# Reshaping a minibinder for an MPN domain protein

The surface this binder covers, on an MPN domain-containing protein from Chlorobiales, includes a helix bearing aromatic side chains, a short acidic helix and the loops nearby. The 75-residue minibinder meets it with strands, loops and a helix of its own.

Target sequence: MQISLAKLNLIKRYAAEAYPEECCGILVGTVSRFLNGEKENVVIEVVPCENVLQGDRTEGFEISVGQYFQTEELARRHHYQLVGSYHSHTKAPAIPSATDCDFLPPETSMLIVSVSERFVKEVRVYSRMLRSRLYDDVYEERLQFRY

Starting binder: MLLELIPISPGVYEVTVPKKDARNALLLVRRAFGLSDDPDDDDYDVRVLPAFKFIDEKTGEEEYVWVAFIRKKER

Co-folded model of the target and the binder:
Amino acid sequence: MQISLAKLNLIKRYAAEAYPEECCGILVGTVSRFLNGEKENVVIEVVPCENVLQGDRTEGFEISVGQYFQTEELARRHHYQLVGSYHSHTKAPAIPSATDCDFLPPETSMLIVSVSERFVKEVRVYSRMLRSRLYDDVYEERLQFRY
Amino acid sequence: MLLELIPISPGVYEVTVPKKDARNALLLVRRAFGLSDDPDDDDYDVRVLPAFKFIDEKTGEEEYVWVAFIRKKER
């Protein structure tokens, strides 16, 4: 996944500000293709979302269907697409839960920010292949900075 | 397998699947529209977005809700 340092720093700020609750949002951009046929998500915009989880927001998050719908419509009008999402962990490392894995659409990037006491500890990115048959088909993506 | 697609608006559907099918939601939606598993074989752009999960009170099993979009690709 490619992202600018400015956009990454926005995500880090949102995660720190939401602590001890999980922050979440949508990543909008394009897909870059390599000569070998591999694909990489390129983040152009970071769309922060309200964590609407009715339960414990320190251990989970939820993005409303309305926010996904509005963001998708706006991205499409600008010839962008949804390329991923982000959320923070306030009590765990930047490792996806079983639910995170189960809700990861194929060929999209999931960025996780680990925060402890309002300080960002780590940032990791995960993805899934469209045709994986493996039980643990989520893999860690390379985080690359574009200038 | 027949998957129920509940229309929200034109080209937008709510889809509920059991936990065992959660990671296959995109392929199940494509099949429900009569599309192949390969997105390069047709003129449709199909997307699935996570919404929420819940526990079915009758079965005790986790159910996963997705929002599905279907559109023609640009020519």

Every structure and outcome here is computed, so even plausible effects on binding remain unmeasured predictions. Substitutions are always in the binder, and each variant is compared with the working design, the best so far, which begins as the starting binder.

## Arg23Asp and Pro50Met

With Arg23Asp and Pro50Met, the binder is predicted to bind far more weakly. No reliable pose emerges. Arg23 forms salt bridges with target Asp102 and Asp137, where an aspartate would probably be repelled, and Pro50 rests on target Tyr68 and Phe103. Either loss could matter.

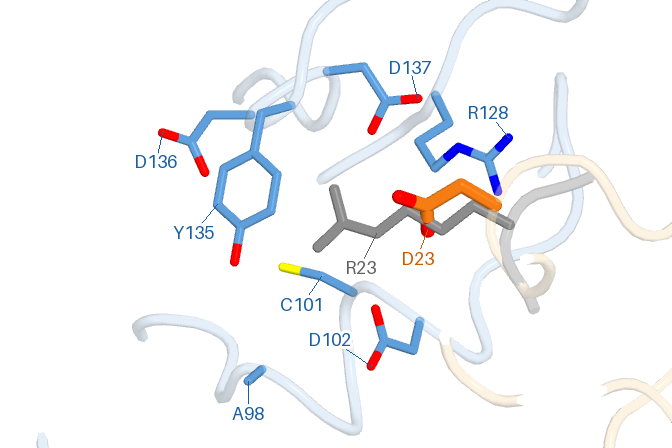
Arg23Asp overlaid on the earlier pose near Asp102, Arg128 and Asp137, with the old side chain gray, the new one orange and target residues blue. In every panel, a dashed line is a polar contact in that particular model; the discussion ignores those that don't recur across predictions.

## Asp38Gln, Tyr64Lys and Trp66Ile

If the binder acquires Asp38Gln, Tyr64Lys and Trp66Ile, the complex is expected to be far less stable. Its arrangement becomes uncertain. The changes remove a charge paired with target Arg131 and the aromatic rings lying against target Phe103, so blame cannot be assigned singly.

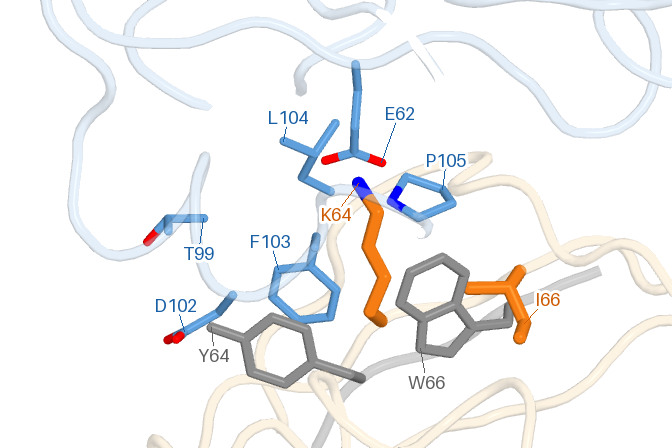
Tyr64Lys and Trp66Ile beside target Asp102, Phe103 and Pro105.

## Leu27Met and Phe52Tyr

Leu27Met with Phe52Tyr produces essentially unaltered predicted binding. In the binder's helix, Met27 gives up leucine's contact with target Leu130, while Tyr52 settles against target Glu62, which phenylalanine only grazes. These effects may offset each other. Neither substitution is kept.

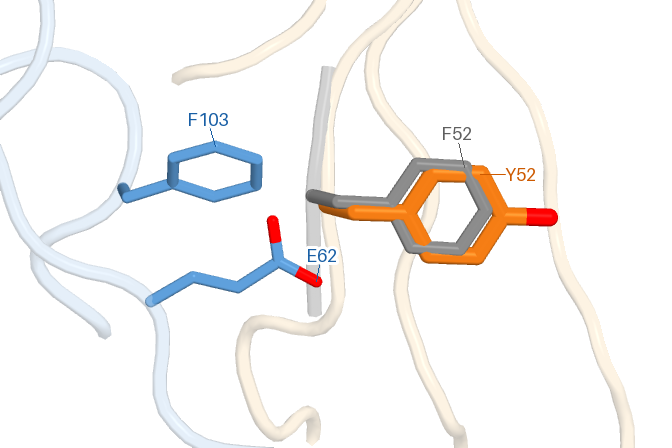
Phe52Tyr near target Glu62 and Phe103.

## Leu27Met and Asp38Gly

Pairing Leu27Met with Asp38Gly weakens predicted affinity. Packing on target Leu130 and the salt bridge to target Arg131 both go from these positions. Binder Asp40 picks up target Arg33, but apparently cannot make up the difference.

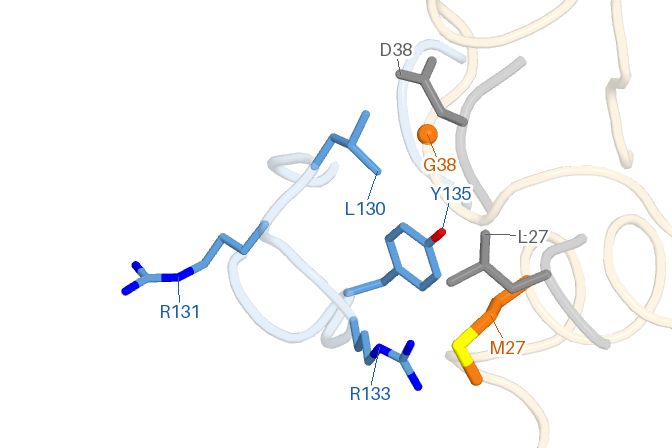
Leu27Met and Asp38Gly near target Leu130 and Arg131.

## Lys19Glu, Asp37Val and Pro50Gly

In the model, Lys19Glu, Asp37Val and Pro50Gly together appear to compromise binding severely. There is no dependable pose to inspect. Glu19 reverses a charge that pairs with target Asp102, and glycine replaces a rigid, well-packed proline with a flexible link. Both are plausible culprits, while Asp37 only brushes the target.

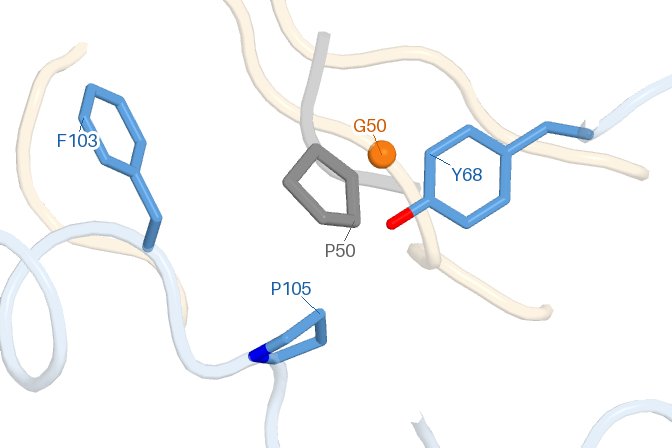
Pro50Gly near target Tyr68, Phe103 and Pro105.

## Glu4Arg and Phe52Ser

The Glu4Arg and Phe52Ser variant loses predicted affinity. Position 4 has no lasting target contact with either side chain, and Ser52 lies against target Glu62. Elsewhere, binder Lys19 loses its salt bridge to target Asp102. This variant alone cannot separate the substitutions.

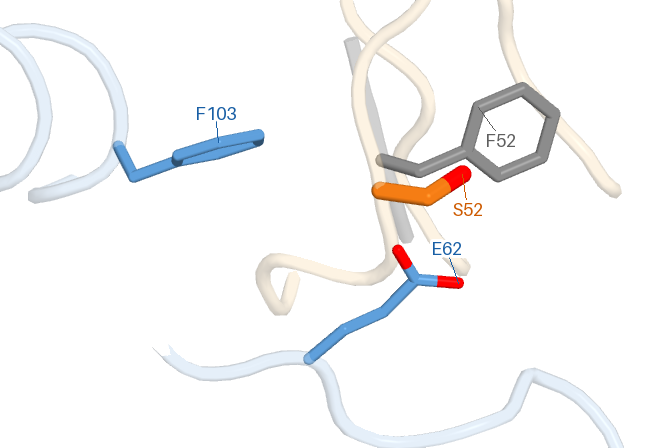
Phe52Ser beside target Glu62 and Phe103.

## Tyr64Asn

Carrying only Tyr64Asn, the binder is predicted to bind far more weakly. Tyr64 hydrogen-bonds to target Asp102 and packs against both it and Phe103, whereas the variant has no trustworthy pose. Asparagine can form hydrogen bonds but is probably too small and polar to replace the ring.

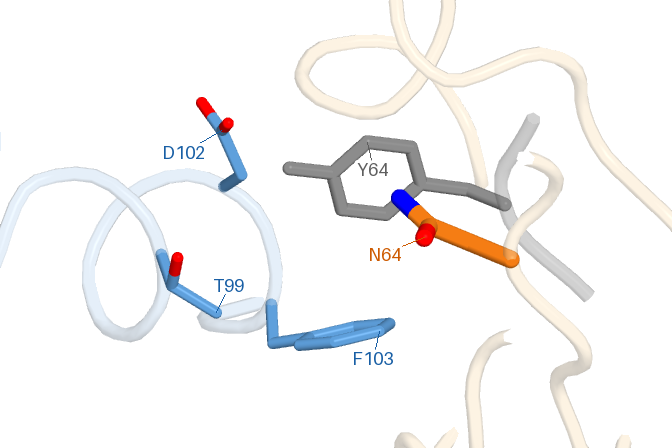
Tyr64Asn near target Thr99, Asp102 and Phe103.

## Val12Ala, Arg23Gln and Arg47Tyr

Given Val12Ala, Arg23Gln and Arg47Tyr, the modelled complex is far less stable. Ala12 still touches target Phe69, and position 47 stays marginal. Gln23 hydrogen-bonds to target Asp102 and Arg128 but cannot form arginine's salt bridges, making lost charge a likely, though unisolated, cause.

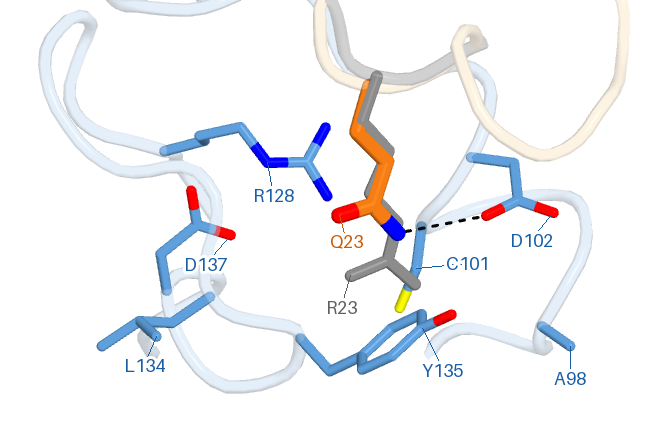
Arg23Gln among target Asp102, Arg128 and Asp137.

## Phe52His and Arg71His

Phe52His plus Arg71His yields weaker predicted binding. His52 lies against target Glu62. On the binder's last strand, His71 trades the salt bridge with target Glu72 for hydrogen bonds to Glu72 and Arg76. Losing that charge pair may outweigh any relief from repulsion by Arg76.

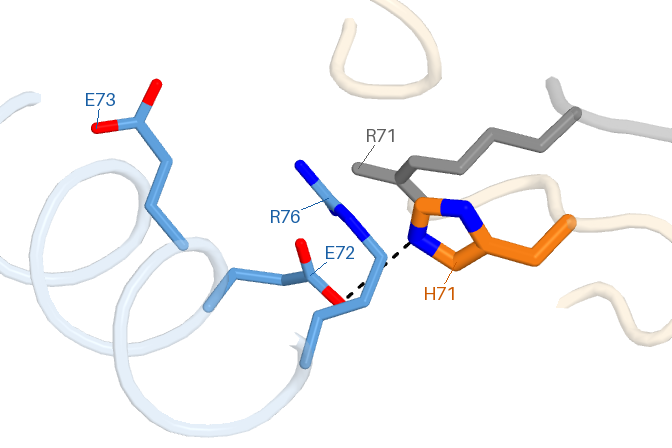
Arg71His facing target Glu72 and Arg76.

## Phe52Ser

On its own, Phe52Ser improves predicted affinity. Serine nestles against target Glu62, and binder Ile8 and Ser9 now reach target Phe69. A small polar residue may suit this acidic edge, though tyrosine and histidine also make the contact. The result implicates Glu4Arg in the earlier paired loss, for reasons the contacts leave unclear. Ser52 enters the working design.

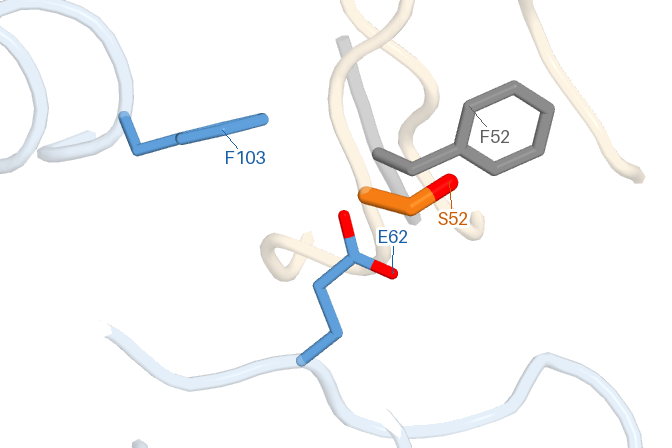
Phe52Ser with target Glu62 and Phe103.

## Lys53Tyr, Ile70Tyr and Arg71Glu

Computationally, Lys53Tyr, Ile70Tyr and Arg71Glu appear to damage binding badly. The variant finds no convincing pose. Lys53 hydrogen-bonds to target Thr99 and packs on Phe103, while Ile70 makes a backbone hydrogen bond to target Arg76. Glu71 would probably repel target Glu72, though any of these changes could contribute.

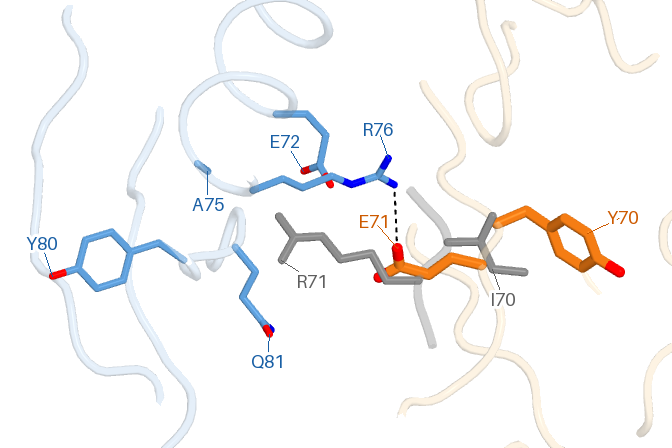
Arg71Glu and Ile70Tyr near target Glu72, Arg76 and Gln81.

## Lys20Arg and Leu26Phe

The Lys20Arg and Leu26Phe variant gains predicted affinity. Position 20 stays clear of the target. Where Leu26 touches target Pro106, the larger Phe26 also spans Glu107 and Leu130. Fuller packing is the likelier explanation, although the substitutions are not tested apart. Both are carried forward.

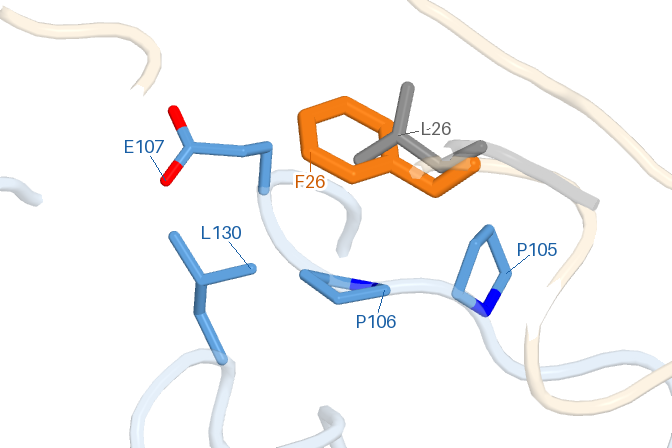
Leu26Phe against target Pro106, Glu107 and Leu130.

## Pro50Arg and Glu74Lys

With Pro50Arg and Glu74Lys, the binder is expected to bind more weakly. Arg50 keeps proline's contacts and adds packing on target Phe61 and a salt bridge to Asp100, while position 74 retains its hydrogen bond to target His79. These gains do not explain the decline, though proline's rigidity may be missed.

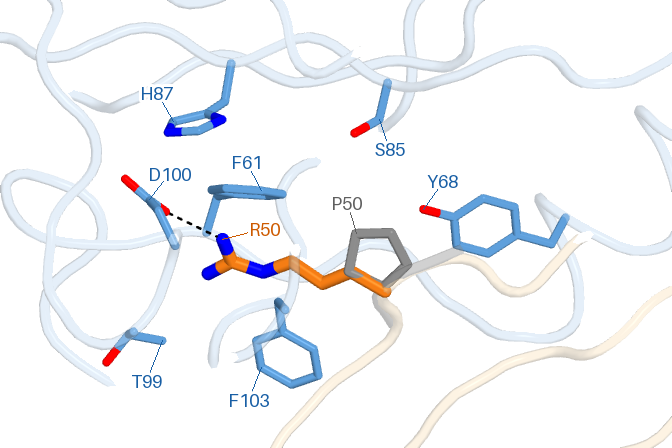
Pro50Arg near target Phe61, Tyr68, Asp100 and Phe103.

## Asp45Arg, Arg47Asn and Val67Ala

Once the binder takes on Asp45Arg, Arg47Asn and Val67Ala, the predicted complex is more stable. Arg45 hydrogen-bonds to target Gln81, which aspartate hardly reaches, while Asn47 surrenders arginine's bonds to target Asn41, Val83 and Glu107. Position 67 shifts from target Val65 and Tyr68 to Tyr68 and Phe69. All three join the working design, sharing the credit.

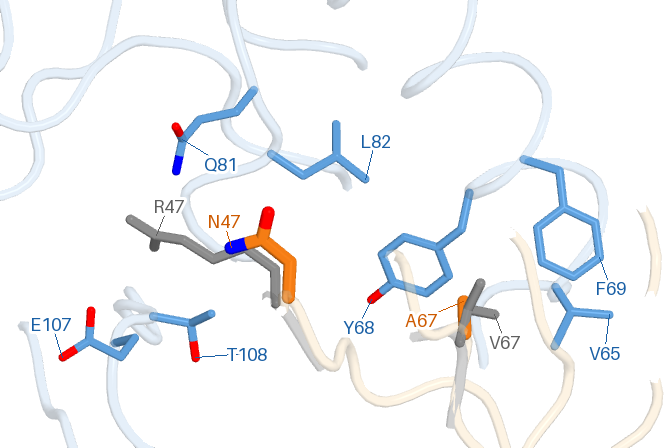
Arg47Asn and Val67Ala with target Tyr68, Phe69, Gln81 and Glu107.

## Ala67Val

The reversal Ala67Val gives weaker predicted binding. Valine returns to target Val65 and leaves Phe69, and binder Ala51 loses its packing on target Tyr68. This isolates a benefit of alanine, probably because a small side chain lets the strand sit snugly against the target helix. Ala67 stays.

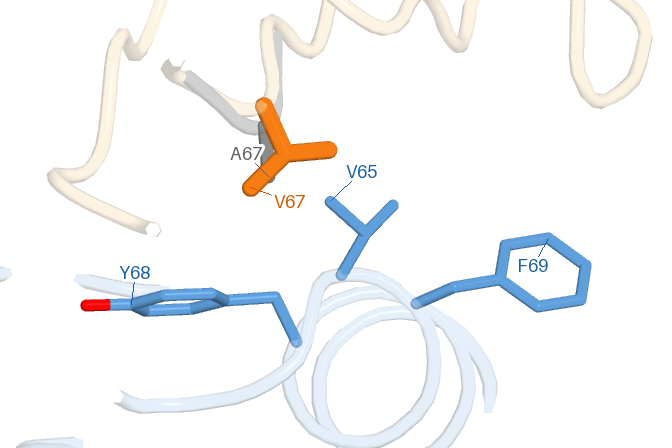
Ala67Val facing target Val65, Tyr68 and Phe69.

## Leu3Met and Asp42Gly

Leu3Met together with Asp42Gly improves predicted affinity. Neither loop position holds a target contact before or after. Binder Leu49 regains packing on target Thr108, but any link is indirect and the cause remains unclear. Both substitutions are kept.

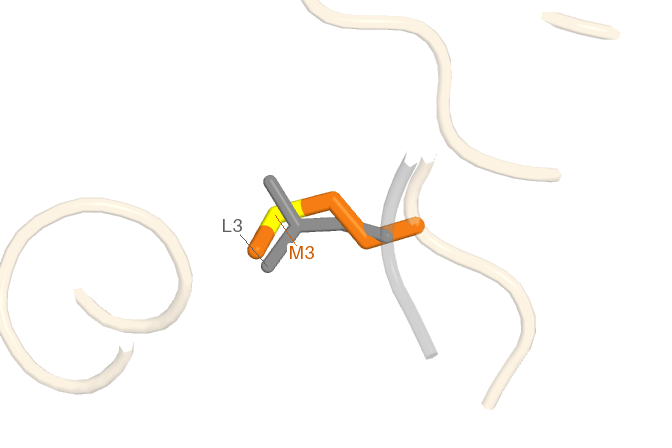
Leu3Met, with no target residue close enough to show.

## Leu2Asn, Ala51Ser and Arg75Asn

By prediction, Leu2Asn, Ala51Ser and Arg75Asn appear to be neutral. Positions 2 and 75 stay off the target. Ser51 preserves the backbone pairing with target Ile63 and swaps packing on Tyr68 for hydrogen bonds to the Ile63 and Val65 backbone, perhaps an even trade. The working design is unchanged.

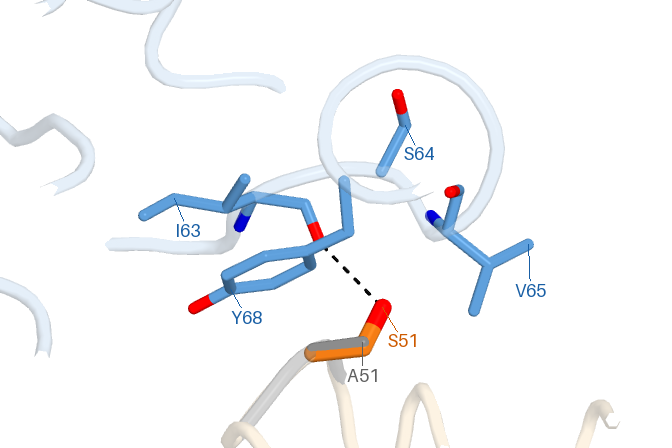
Ala51Ser beside target Ile63, Val65 and Tyr68.

## Met1Ser and Tyr64Phe

The Met1Ser and Tyr64Phe variant roughly keeps its predicted affinity. Position 1 has no stable contact. Phe64 loses the hydrogen bond to target Asp102 yet still packs on Asp102 and Phe103. Set beside Tyr64Asn, this suggests the ring matters more than the hydroxyl. Neither change is adopted.

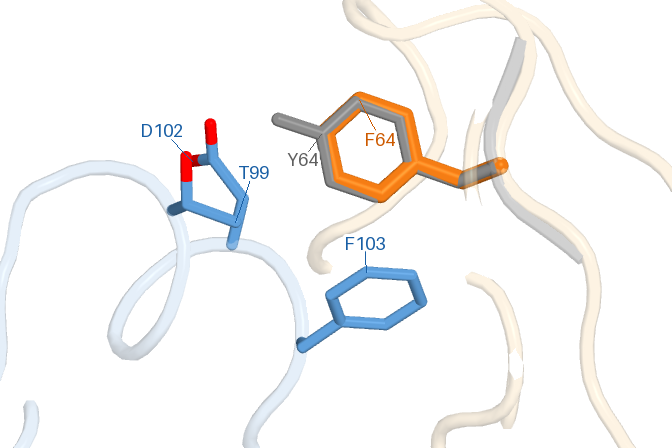
Tyr64Phe near target Thr99, Asp102 and Phe103.

## Asn24Gln

With Asn24Gln, the binder is predicted to bind far more weakly. Neither amide holds a target contact, so direct interactions do not explain it. Nearby, binder Ala22 leaves target Asp102 and Arg20 moves onto it, suggesting that asparagine helps shape this loop. Asn24 stays.

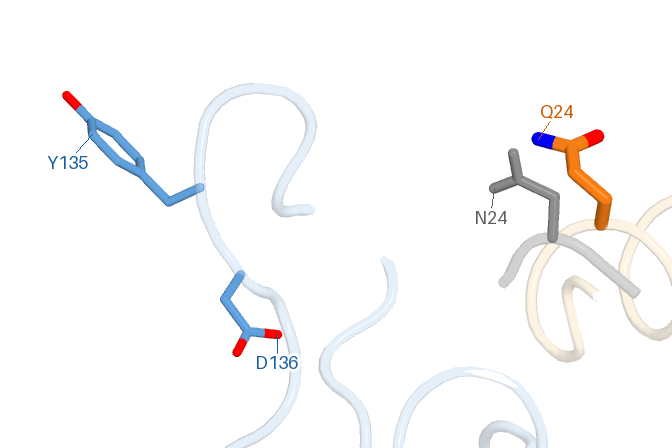
Asn24Gln near target Tyr135 and Asp136.

## What this target wants

The best design overall carries Leu3Met, Lys20Arg, Leu26Phe, Asp42Gly, Asp45Arg, Arg47Asn, Phe52Ser and Val67Ala. It is predicted to bind far better than the starting binder, with a confidently modelled interface.

Final binder: MLMELIPISPGVYEVTVPKRDARNAFLLVRRAFGLSDDPDDGDYRVNVLPASKFIDEKTGEEEYVWAAFIRKKER

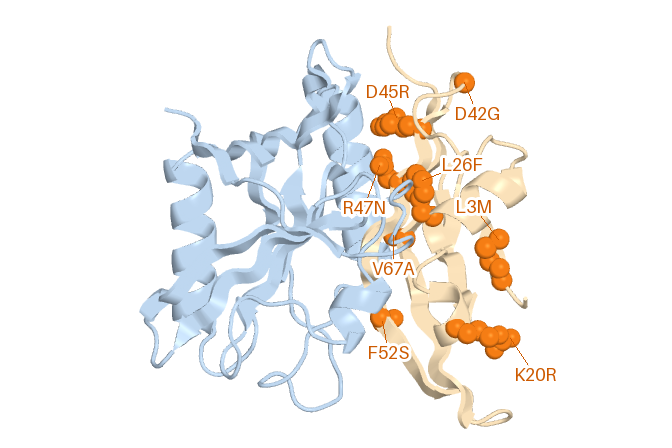
The final complex, with the target pale blue, the binder pale orange and side chains that differ from the start as orange spheres.

The predictions favor a nonpolar center. Target Phe103 is covered by binder Pro50, an aromatic ring at 64 and Trp66. Along the target helix, binder Leu49 and Phe69 pack on Tyr68, and position 67 does better with alanine than valine. Binder Phe26 and Leu27 cover target Leu130, while small, polar Ser52 suits the edge beside target Glu62.

Around that center, the favored designs keep complementary charges and polar contacts: binder Arg23 with target Asp102, Asp38 with target Arg131, Arg71 with target Glu72, and Lys53 with target Thr99. Evidence for these comes from combined substitutions, so it is less certain.

The predictions argue against a small polar residue at binder position 64, lengthening Asn24 and, more tentatively, replacing Pro50 or removing the positive charge at 23 or 71. They also counsel care away from the interface, where even a conservative substitution can be costly.